# Mutating a nanobody against a longin domain-containing protein

The target is a longin domain-containing protein from campanulids.

Target sequence: MVKLTIVGRVSDGLPLAKGPRYVDEENHNFAIYKQQGEFILQEISREALPPLRMIIRVDHHCLSYMVENGICFITLCDSSYPRKLAFHYLQDLQKEFEKFERSLIDKITKPYSFVKFGNSVFEVI

Starting nanobody, numbered sequentially along the chain: QVQLQESGGGSVQAGGSLRLSCVASGSTSNIELMDWYRQAPGKQRELVAGITRAGKAGYGDFVKGRFTISRDNAKNTVYLQMDSLKPEDTAVYYCAAGTMEGDIIELGYWGHGTQVTVSS

Predicted starting complex, target first:
């Protein structure tokens, strides 16, 4: 099961959106998962992690991410979650993200303030 | 099938140095990325440094030039030179290997960890 998803800008490591909206009700460790995803985004921004497609398997969770056109799509899943499903999900998010004008995205300066993406994508999922 | 074995951990005083080593064995031909992570009690595991097969290195923000990662591809060994150690560096240090399949790196192989303790 997908526990948390973060979409972020690589150039400055700013998180733009997160989902799904109901993750807190199903997962008492939401703050820990959010911190893990934010850490990954920062490490990609600092070039400590490669700007590629990657799965990081730690303990009973895995973090999967992909970077496209300076945007990072990160999801945290159970360790048993199929890698193909995780990357299909990230690719679908990337396709939805491409529907928004880059100039709108470039103006964002506050964490998690890309509400148009969250409303149109995570509400449907 | 990749096995990782760390060595070089131990106790030092603040300001001291340690050099960690990690040897990979088994099916090592697909290893693209070799990383060092660390985990202190009650904290999340965090990336310390990583190095690609081509030798491109990356470091976590807290490193601030104090550590150097290097790699000997012929020996399937990664090293972490840790200088100017602080008590905050006290943690179990884990070696990890990322294998390339297509365009995806899967970081799924971990060593058992080596303890680093830095006394004030």
């Amino acid at each position: 099961m997908v526990k948390l998803t973060i979409v972020g800008r690589v150039s400055d490591g700013l998180p733009l959106a997160k989902g799904p909206r109901y993750v807190d009700e199903e997962n008492h460790n939401f703050a820990i998962y959010k911190q893990q995803g934010e850490f990954i985004l920062q490490e990609i921004s600092r070039e400590a992690l490669p700007p590629l497609r990657m799965i990081i398997r730690v303990d009973h969770h895995c973090l999967s991410y992909m970077v496209e056109n300076g945007i990072c799509f990160i999801t945290l899943c159970d360790s048993s979650y199929p890698r193909k499903l995780a990357f299909h999900y990230l690719q679908d998010l990337q396709k939805e993200f491409e529907k928004f004008e880059r100039s709108l995205i470039d103006k964002i300066t506050k964490p998690y303030s890309f509400v148009k993406f969250g409303n149109s994508v995570f509400e449907v999922i | 099938q990749v096995q990782l074995q760390e060595s070089g951990g131990g106790s030092v005083q603040a300001g001291g140095s340690l050099r960690l080593s990690c040897v990979a064995s088994g099916s090592t031909s697909n290893i693209e990325l070799m990383d060092w992570y660390r985990q202190a009690p009650g904290k999340q595991r965090e990336l310390v440094a990583g190095i690609t097969r081509a030798g491109k290195a990356g470091y976590g923000d807290f490193v601030k030039g104090r550590f150097t990662i290097s790699r000997d591809n012929a020996k399937n060994t990664v090293y972490l030179q840790m200088d100017s150690l602080k008590p905050e560096d006290t943690a179990v240090y884990y070696c990890a290997a990322g294998t390339m399949e297509g365009d995806i790196i899967e970081l799924g192989y971990w060593g058992h960890g080596t303890q680093v303790t830095v006394s004030s």

All structures and binding outcomes here are computed predictions, not measurements.

Mutant 1. In the nanobody's CDR3, isoleucine 104 is changed to phenylalanine and glutamate 106 to tyrosine. Ile104 packs against target Arg53, Ile55 and Phe87, while Glu106 rests on target Ile55 and Arg57 and forms salt bridges with Arg57 and Arg83. The pair is predicted to be advantageous and becomes the incumbent, the best design so far. Phe104 keeps the old contacts and reaches target Arg83, and Tyr106 packs on Ile55, Arg57 and Arg83. Aromatic rings can lie against arginine side chains, which may outweigh the lost salt bridges.

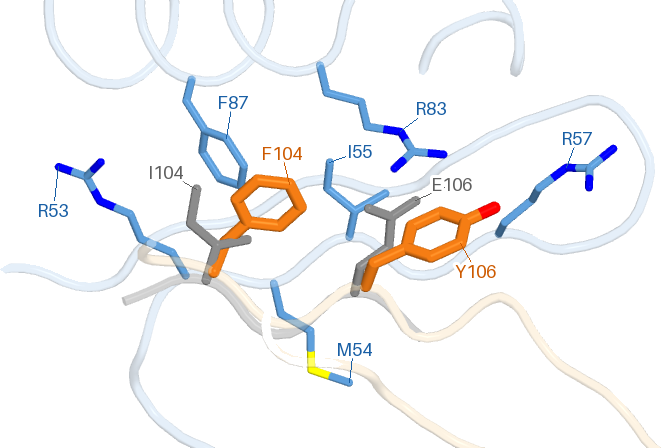
Isoleucine 104 to phenylalanine and glutamate 106 to tyrosine near target Arg53, Ile55, Arg57, Arg83 and Phe87, with old side chains gray, new ones orange and target residues blue. Each close-up shows one of several predicted models, with close polar atoms joined by dashes; the description keeps to bonds found in a majority of the models.

Mutant 2. Aspartate 103, salt-bridged to target Arg53, is mutated to glutamate, alongside phenylalanine 104 to asparagine in the patch formed by target Arg53, Ile55, Arg83 and Phe87. The combination is predicted to be damaging, and the incumbent stays. Glu103 only grazes Arg53 despite keeping the charge, and Asn104 loses Ile55 and Arg83. A small polar amide probably covers this patch poorly.

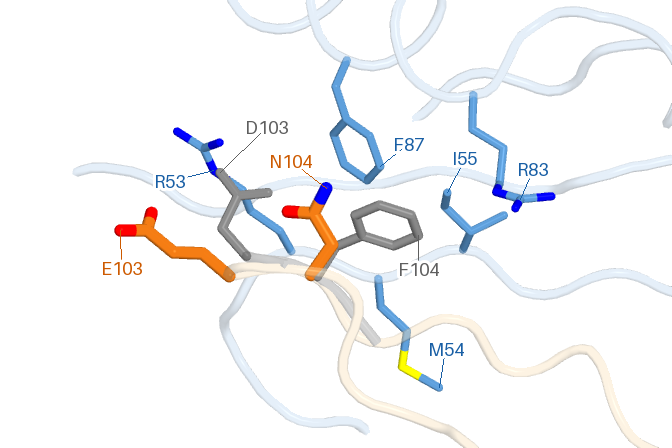
Aspartate 103 to glutamate and phenylalanine 104 to asparagine beside target Arg53, Ile55, Arg83 and Phe87.

Mutant 3. The mutations are leucine 33 to threonine in CDR1 and leucine 107 to tyrosine in CDR3. Both leucines touch target Met54; Leu107 also contacts Ile56 and pairs its backbone with Ile55 and Arg57 of the target's strand. Predicted to be severely damaging, this mutant is discarded. No reliable complex emerges, so crowding by Tyr107 is only a conjecture.

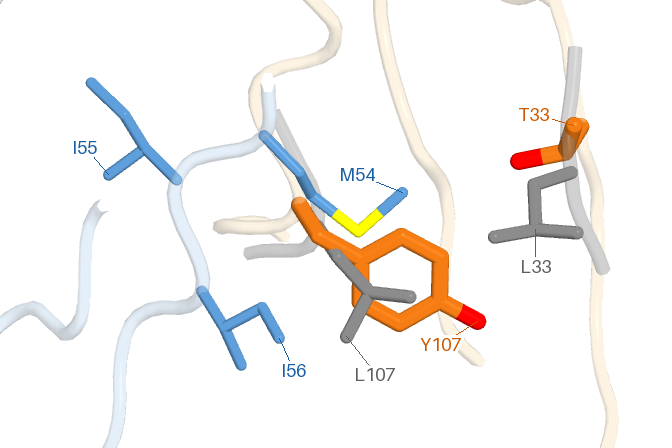
Leucine 107 to tyrosine and leucine 33 to threonine with target Met54, Ile55 and Ile56.

Mutant 4. Tyrosine 59 to methionine alters a CDR2 residue that grazes target Ala48, and leucine 107 to glutamine alters the side chain on target Met54 and Ile56. Together they are predicted to be damaging and are not kept. Met59 remains marginal, Gln107 preserves the packing and backbone bonds, and nanobody Leu47 gains contact with target Glu43. The cost may lie in placing an amide against nonpolar residues.

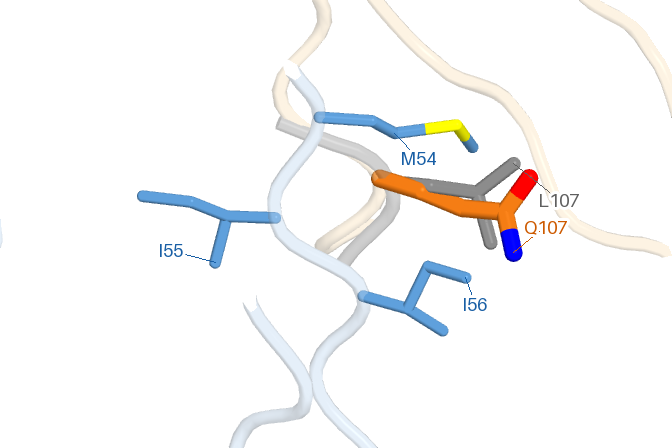
Leucine 107 to glutamine against target Met54, Ile55 and Ile56.

Mutant 5. Leucine 33 to phenylalanine, at target Met54, accompanies tyrosine 106 to phenylalanine, at target Ile55, Arg57 and Arg83. The incumbent holds, as the pair is predicted to be strongly damaging. Phe106 keeps the same partners, but Phe33 hardly reaches Met54. Although nanobody Gly108 gains a backbone hydrogen bond to target Arg57, framework Leu47 leaves target Ala48 and Leu49, and Asp61 stops packing on target Arg46. These losses suggest a shifted fit, which need not stem from the missing hydroxyl.

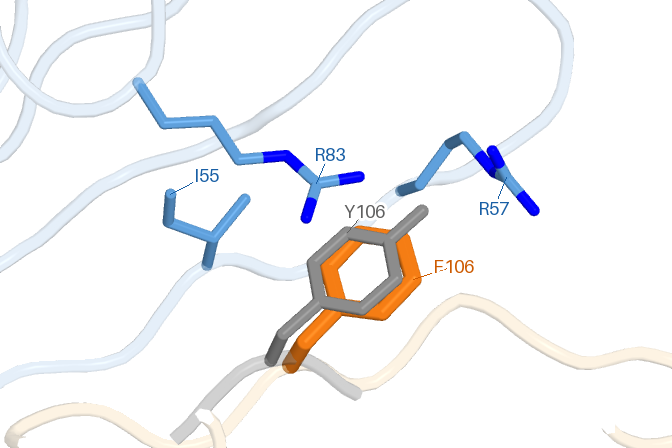
Tyrosine 106 to phenylalanine among target Ile55, Arg57 and Arg83.

Mutant 6. Leucine 33 to alanine shortens the side chain on target Met54, and phenylalanine 104 to leucine removes the ring beside target Arg53, Ile55, Arg83 and Phe87. This is predicted to be damaging and is dropped. Ala33 makes no lasting contact and Leu104 misses Arg83, so reduced packing is a plausible cause.

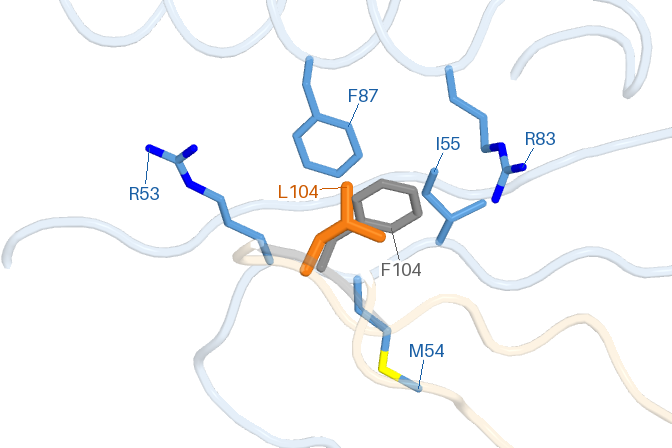
Phenylalanine 104 to leucine near target Arg53, Ile55, Arg83 and Phe87.

Mutant 7. Leucine 33 to serine is combined with phenylalanine 104 to leucine and tyrosine 106 to asparagine. The first position touches target Met54, and the two rings share target Ile55 and Arg83. The set is predicted to be severely damaging and is rejected. Its placement on the target is uncertain, but shrinking all three side chains may remove too much packing surface.

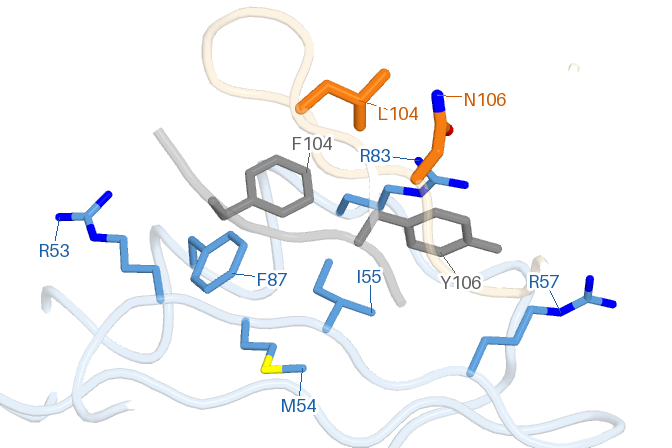
Phenylalanine 104 to leucine and tyrosine 106 to asparagine, overlaid on the incumbent's pose near target Arg53, Ile55, Arg57, Arg83 and Phe87.

Mutant 8. The mutations are leucine 33 to arginine, tyrosine 59 to phenylalanine and isoleucine 105 to leucine. Leu33 contacts target Met54, Tyr59 brushes target Ala48, and Ile105 packs on target Leu52 and Met54 while pairing its backbone with Arg53 and Ile55. Predicted to be advantageous, the trio becomes the new incumbent. Arg33 hydrogen-bonds to the backbone of target Ala48, and the Phe59 backbone bonds to target Arg46. Leu105 keeps the strand pairing and Met54 but releases Leu52. Polar anchoring around the target's Arg46 and Ala48 may explain the gain, though no single mutation can be credited.

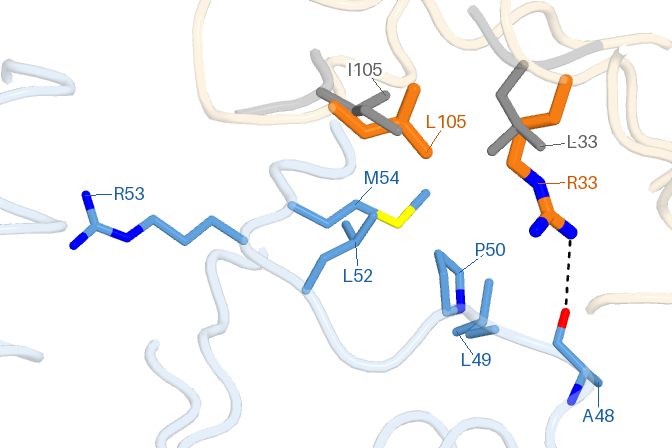
Isoleucine 105 to leucine and leucine 33 to arginine near target Ala48, Leu52, Arg53 and Met54.

Mutant 9. Phenylalanine 59, leucine 107 and glycine 108 are each mutated to tyrosine. They respectively bond to target Arg46, pack on Met54 and Ile56, and skim Arg57. The result is predicted to be severely damaging, leaving the incumbent in place. As with the earlier Tyr107 mutant, no dependable pose is found, and added bulk may obstruct the strand pairing.

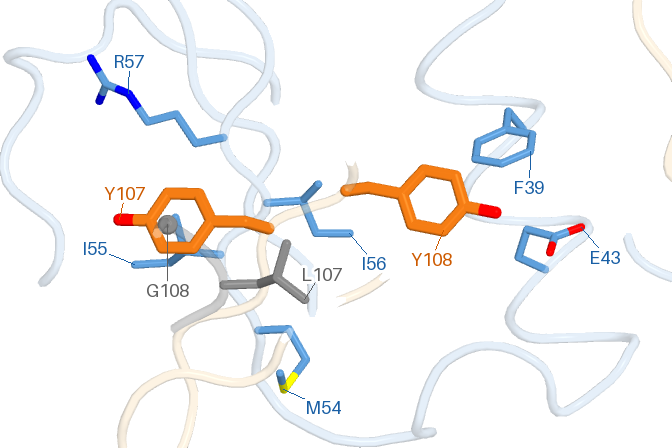
Leucine 107 to tyrosine and glycine 108 to tyrosine near target Met54, Ile56 and Arg57.

Mutant 10. Lysine 56 to arginine in CDR2 joins phenylalanine 104 to isoleucine and glycine 108 to aspartate. Lys56 has no regular partner, Phe104 spans target Arg53, Ile55, Arg83 and Phe87, and Gly108 skims target Arg57. The mutant is predicted to be damaging and is set aside. Arg56 stays unengaged, while Asp108 gains a backbone bond to Arg57 and salt bridges with Arg57 and Arg83, and Leu105 regains target Leu52. However, Ile104 lacks the Arg83 contact and Tyr106 leaves Arg57. As in mutant 1, these arginines seem better served by aromatic packing than by charge pairing.

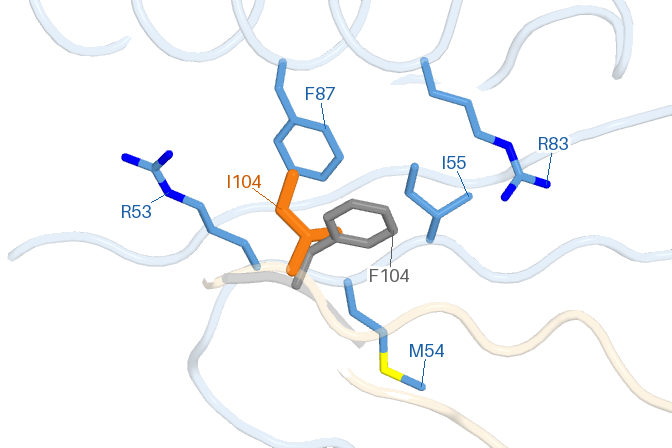
Phenylalanine 104 to isoleucine beside target Arg53, Ile55, Arg83 and Phe87.

Mutant 11. Phenylalanine 59 to tyrosine, at target Arg46, comes with phenylalanine 104 to valine, at target Ile55 and Phe87, and leucine 107 to glycine, at target Met54 and Ile56. These are predicted to be highly damaging and are not adopted. The complex cannot be modelled with confidence; lost nonpolar surface and a more flexible CDR3 are possible reasons.

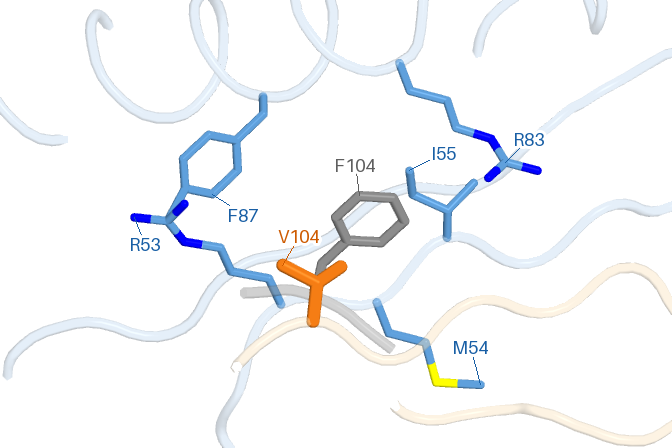
Phenylalanine 104 to valine near target Arg53, Ile55, Arg83 and Phe87.

Mutant 12. Aspartate 103 to serine, phenylalanine 104 to glutamine and tyrosine 106 to leucine replace residues that engage target Arg53, Ile55, Arg57, Arg83 and Phe87. The incumbent survives, since the mutations are predicted to be severely damaging. No trustworthy pose remains, perhaps because the charge and both rings facing these arginines vanish together.

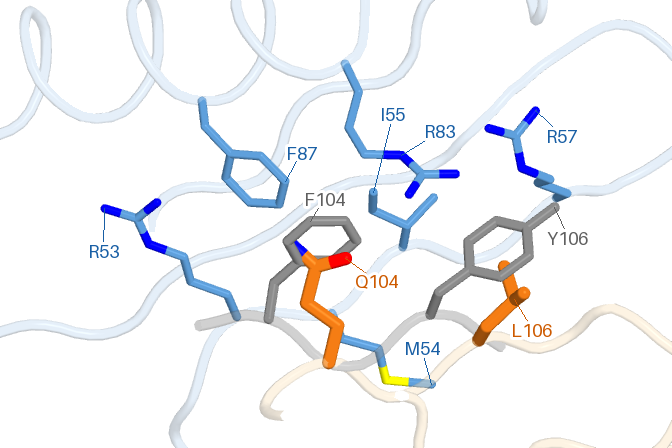
Phenylalanine 104 to glutamine and tyrosine 106 to leucine near target Arg53, Ile55, Arg57, Arg83 and Phe87.

Mutant 13. This mutant carries glycine 58 to histidine in CDR2, leucine 107 to glutamine and glycine 108 to serine. The glycines lightly touch target Ala48 and Arg57 respectively, and Leu107 lies on target Met54 and Ile56. It is predicted to be strongly damaging and goes no further. The binding mode is unresolved. Gln107 retained a pose in mutant 4, so the glycine replacements or the changed background probably contribute.

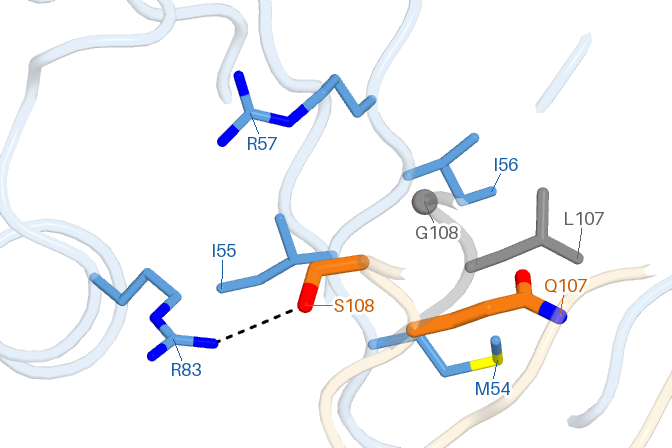
Leucine 107 to glutamine and glycine 108 to serine near target Met54, Ile56, Arg57 and Arg83.

Mutant 14. Phenylalanine 59 to tyrosine, at the bond to target Arg46, is tested with leucine 105 to tyrosine and leucine 107 to isoleucine, both on target Met54. Predicted to be severely damaging, the set is discarded. Strand pairing persists, Tyr105 adds target Leu52, Ile107 keeps its partners, and nanobody Glu101 forms a salt bridge with target Arg83. Tyr59 loses the Arg46 bond, and framework Trp110 leaves target Val58. These changes do not readily explain so large a decline.

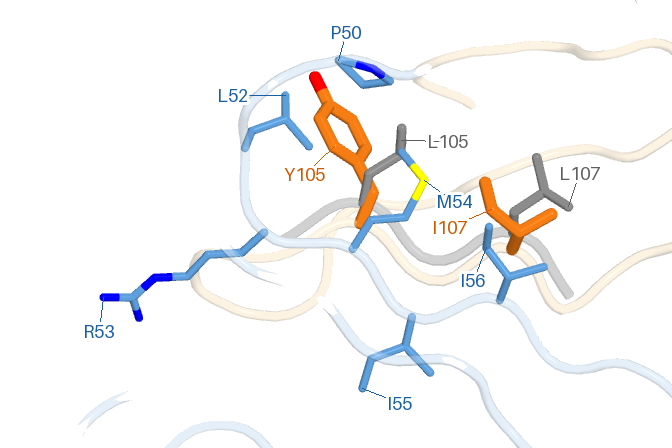
Leucine 105 to tyrosine and leucine 107 to isoleucine along target Leu52, Met54 and Ile56.

Mutant 15. Glycine 58 to tyrosine, next to target Ala48, is combined with phenylalanine 104 to isoleucine, on target Ile55 and Phe87, and leucine 107 to asparagine, on target Met54 and Ile56. This is predicted to be damaging, so the incumbent remains. Tyr58 packs on Ala48, Asn107 retains its partners, Leu105 adds target Pro50 and Leu52, and Glu101 pairs with target Arg83. Ile104 exchanges Arg83 for Met54, Tyr106 leaves target Arg57, and Leu47 leaves target Leu49. The gains apparently cannot offset lost aromatic packing and a polar residue at 107.

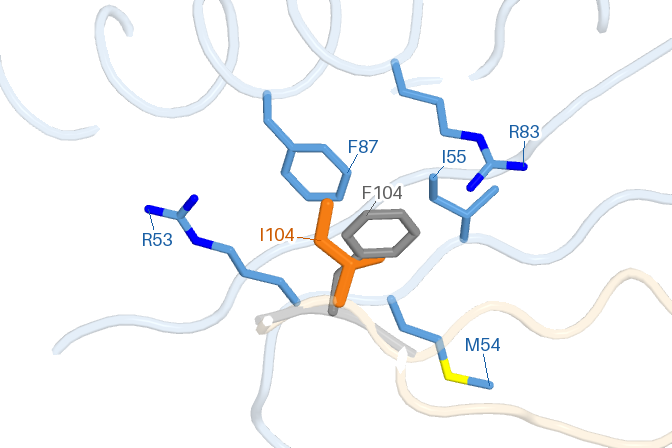
Phenylalanine 104 to isoleucine with target Arg53, Met54, Ile55, Arg83 and Phe87.

Mutant 16. Arginine 33 to leucine, phenylalanine 59 to tyrosine and phenylalanine 104 to isoleucine restore starting residues at positions contacting target Ala48, Arg46 and Phe87 respectively. The reversion is predicted to be severely damaging and is rejected. It yields no reliable pose, although all three residues were present in the starting complex, suggesting that their effects depend on the accompanying Leu105 and Tyr106.

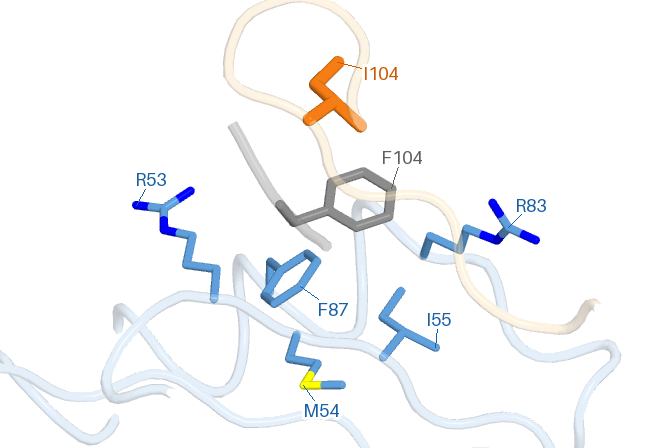
Phenylalanine 104 to isoleucine, overlaid on the incumbent's pose near target Arg53, Ile55, Arg83 and Phe87.

The best design overall is mutant 8, carrying Arg33, Phe59, Phe104, Leu105 and Tyr106. Its interface is confidently modelled, and it is predicted to bind far better than the starting nanobody.

Final sequence: QVQLQESGGGSVQAGGSLRLSCVASGSTSNIERMDWYRQAPGKQRELVAGITRAGKAGFGDFVKGRFTISRDNAKNTVYLQMDSLKPEDTAVYYCAAGTMEGDFLYLGYWGHGTQVTVSS

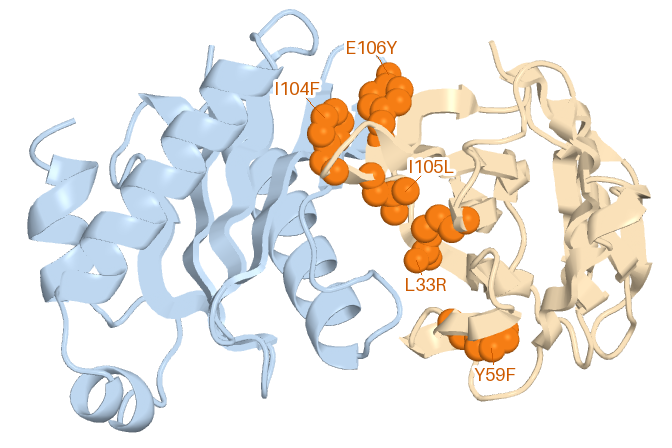
The final complex, with the target pale blue, the nanobody pale orange and side chains differing from the start as orange spheres.

The predictions favor a CDR3 that pairs its backbone with the target strand from Arg53 to Arg57, using leucines at nanobody positions 105 and 107 to cover target Met54 and Ile56. They favor aromatic rings at 104 and 106 against target Ile55, Phe87 and the surrounding arginines, with Asp103 meeting target Arg53. Nanobody Arg33, Phe59 and Asp61 anchor target Ala48 and Arg46, while framework Gln44, Arg45, Leu47 and Trp110 extend the interface to target Gln35, Leu49 and Val58.

The predictions disfavor smaller or nonaromatic residues at nanobody positions 104 and 106, and salt bridges gained at the expense of ring packing. Every mutant replacing Leu107, Gly58 or Gly108 also fares worse. Because mutations always came in groups, these preferences are inferences from combinations.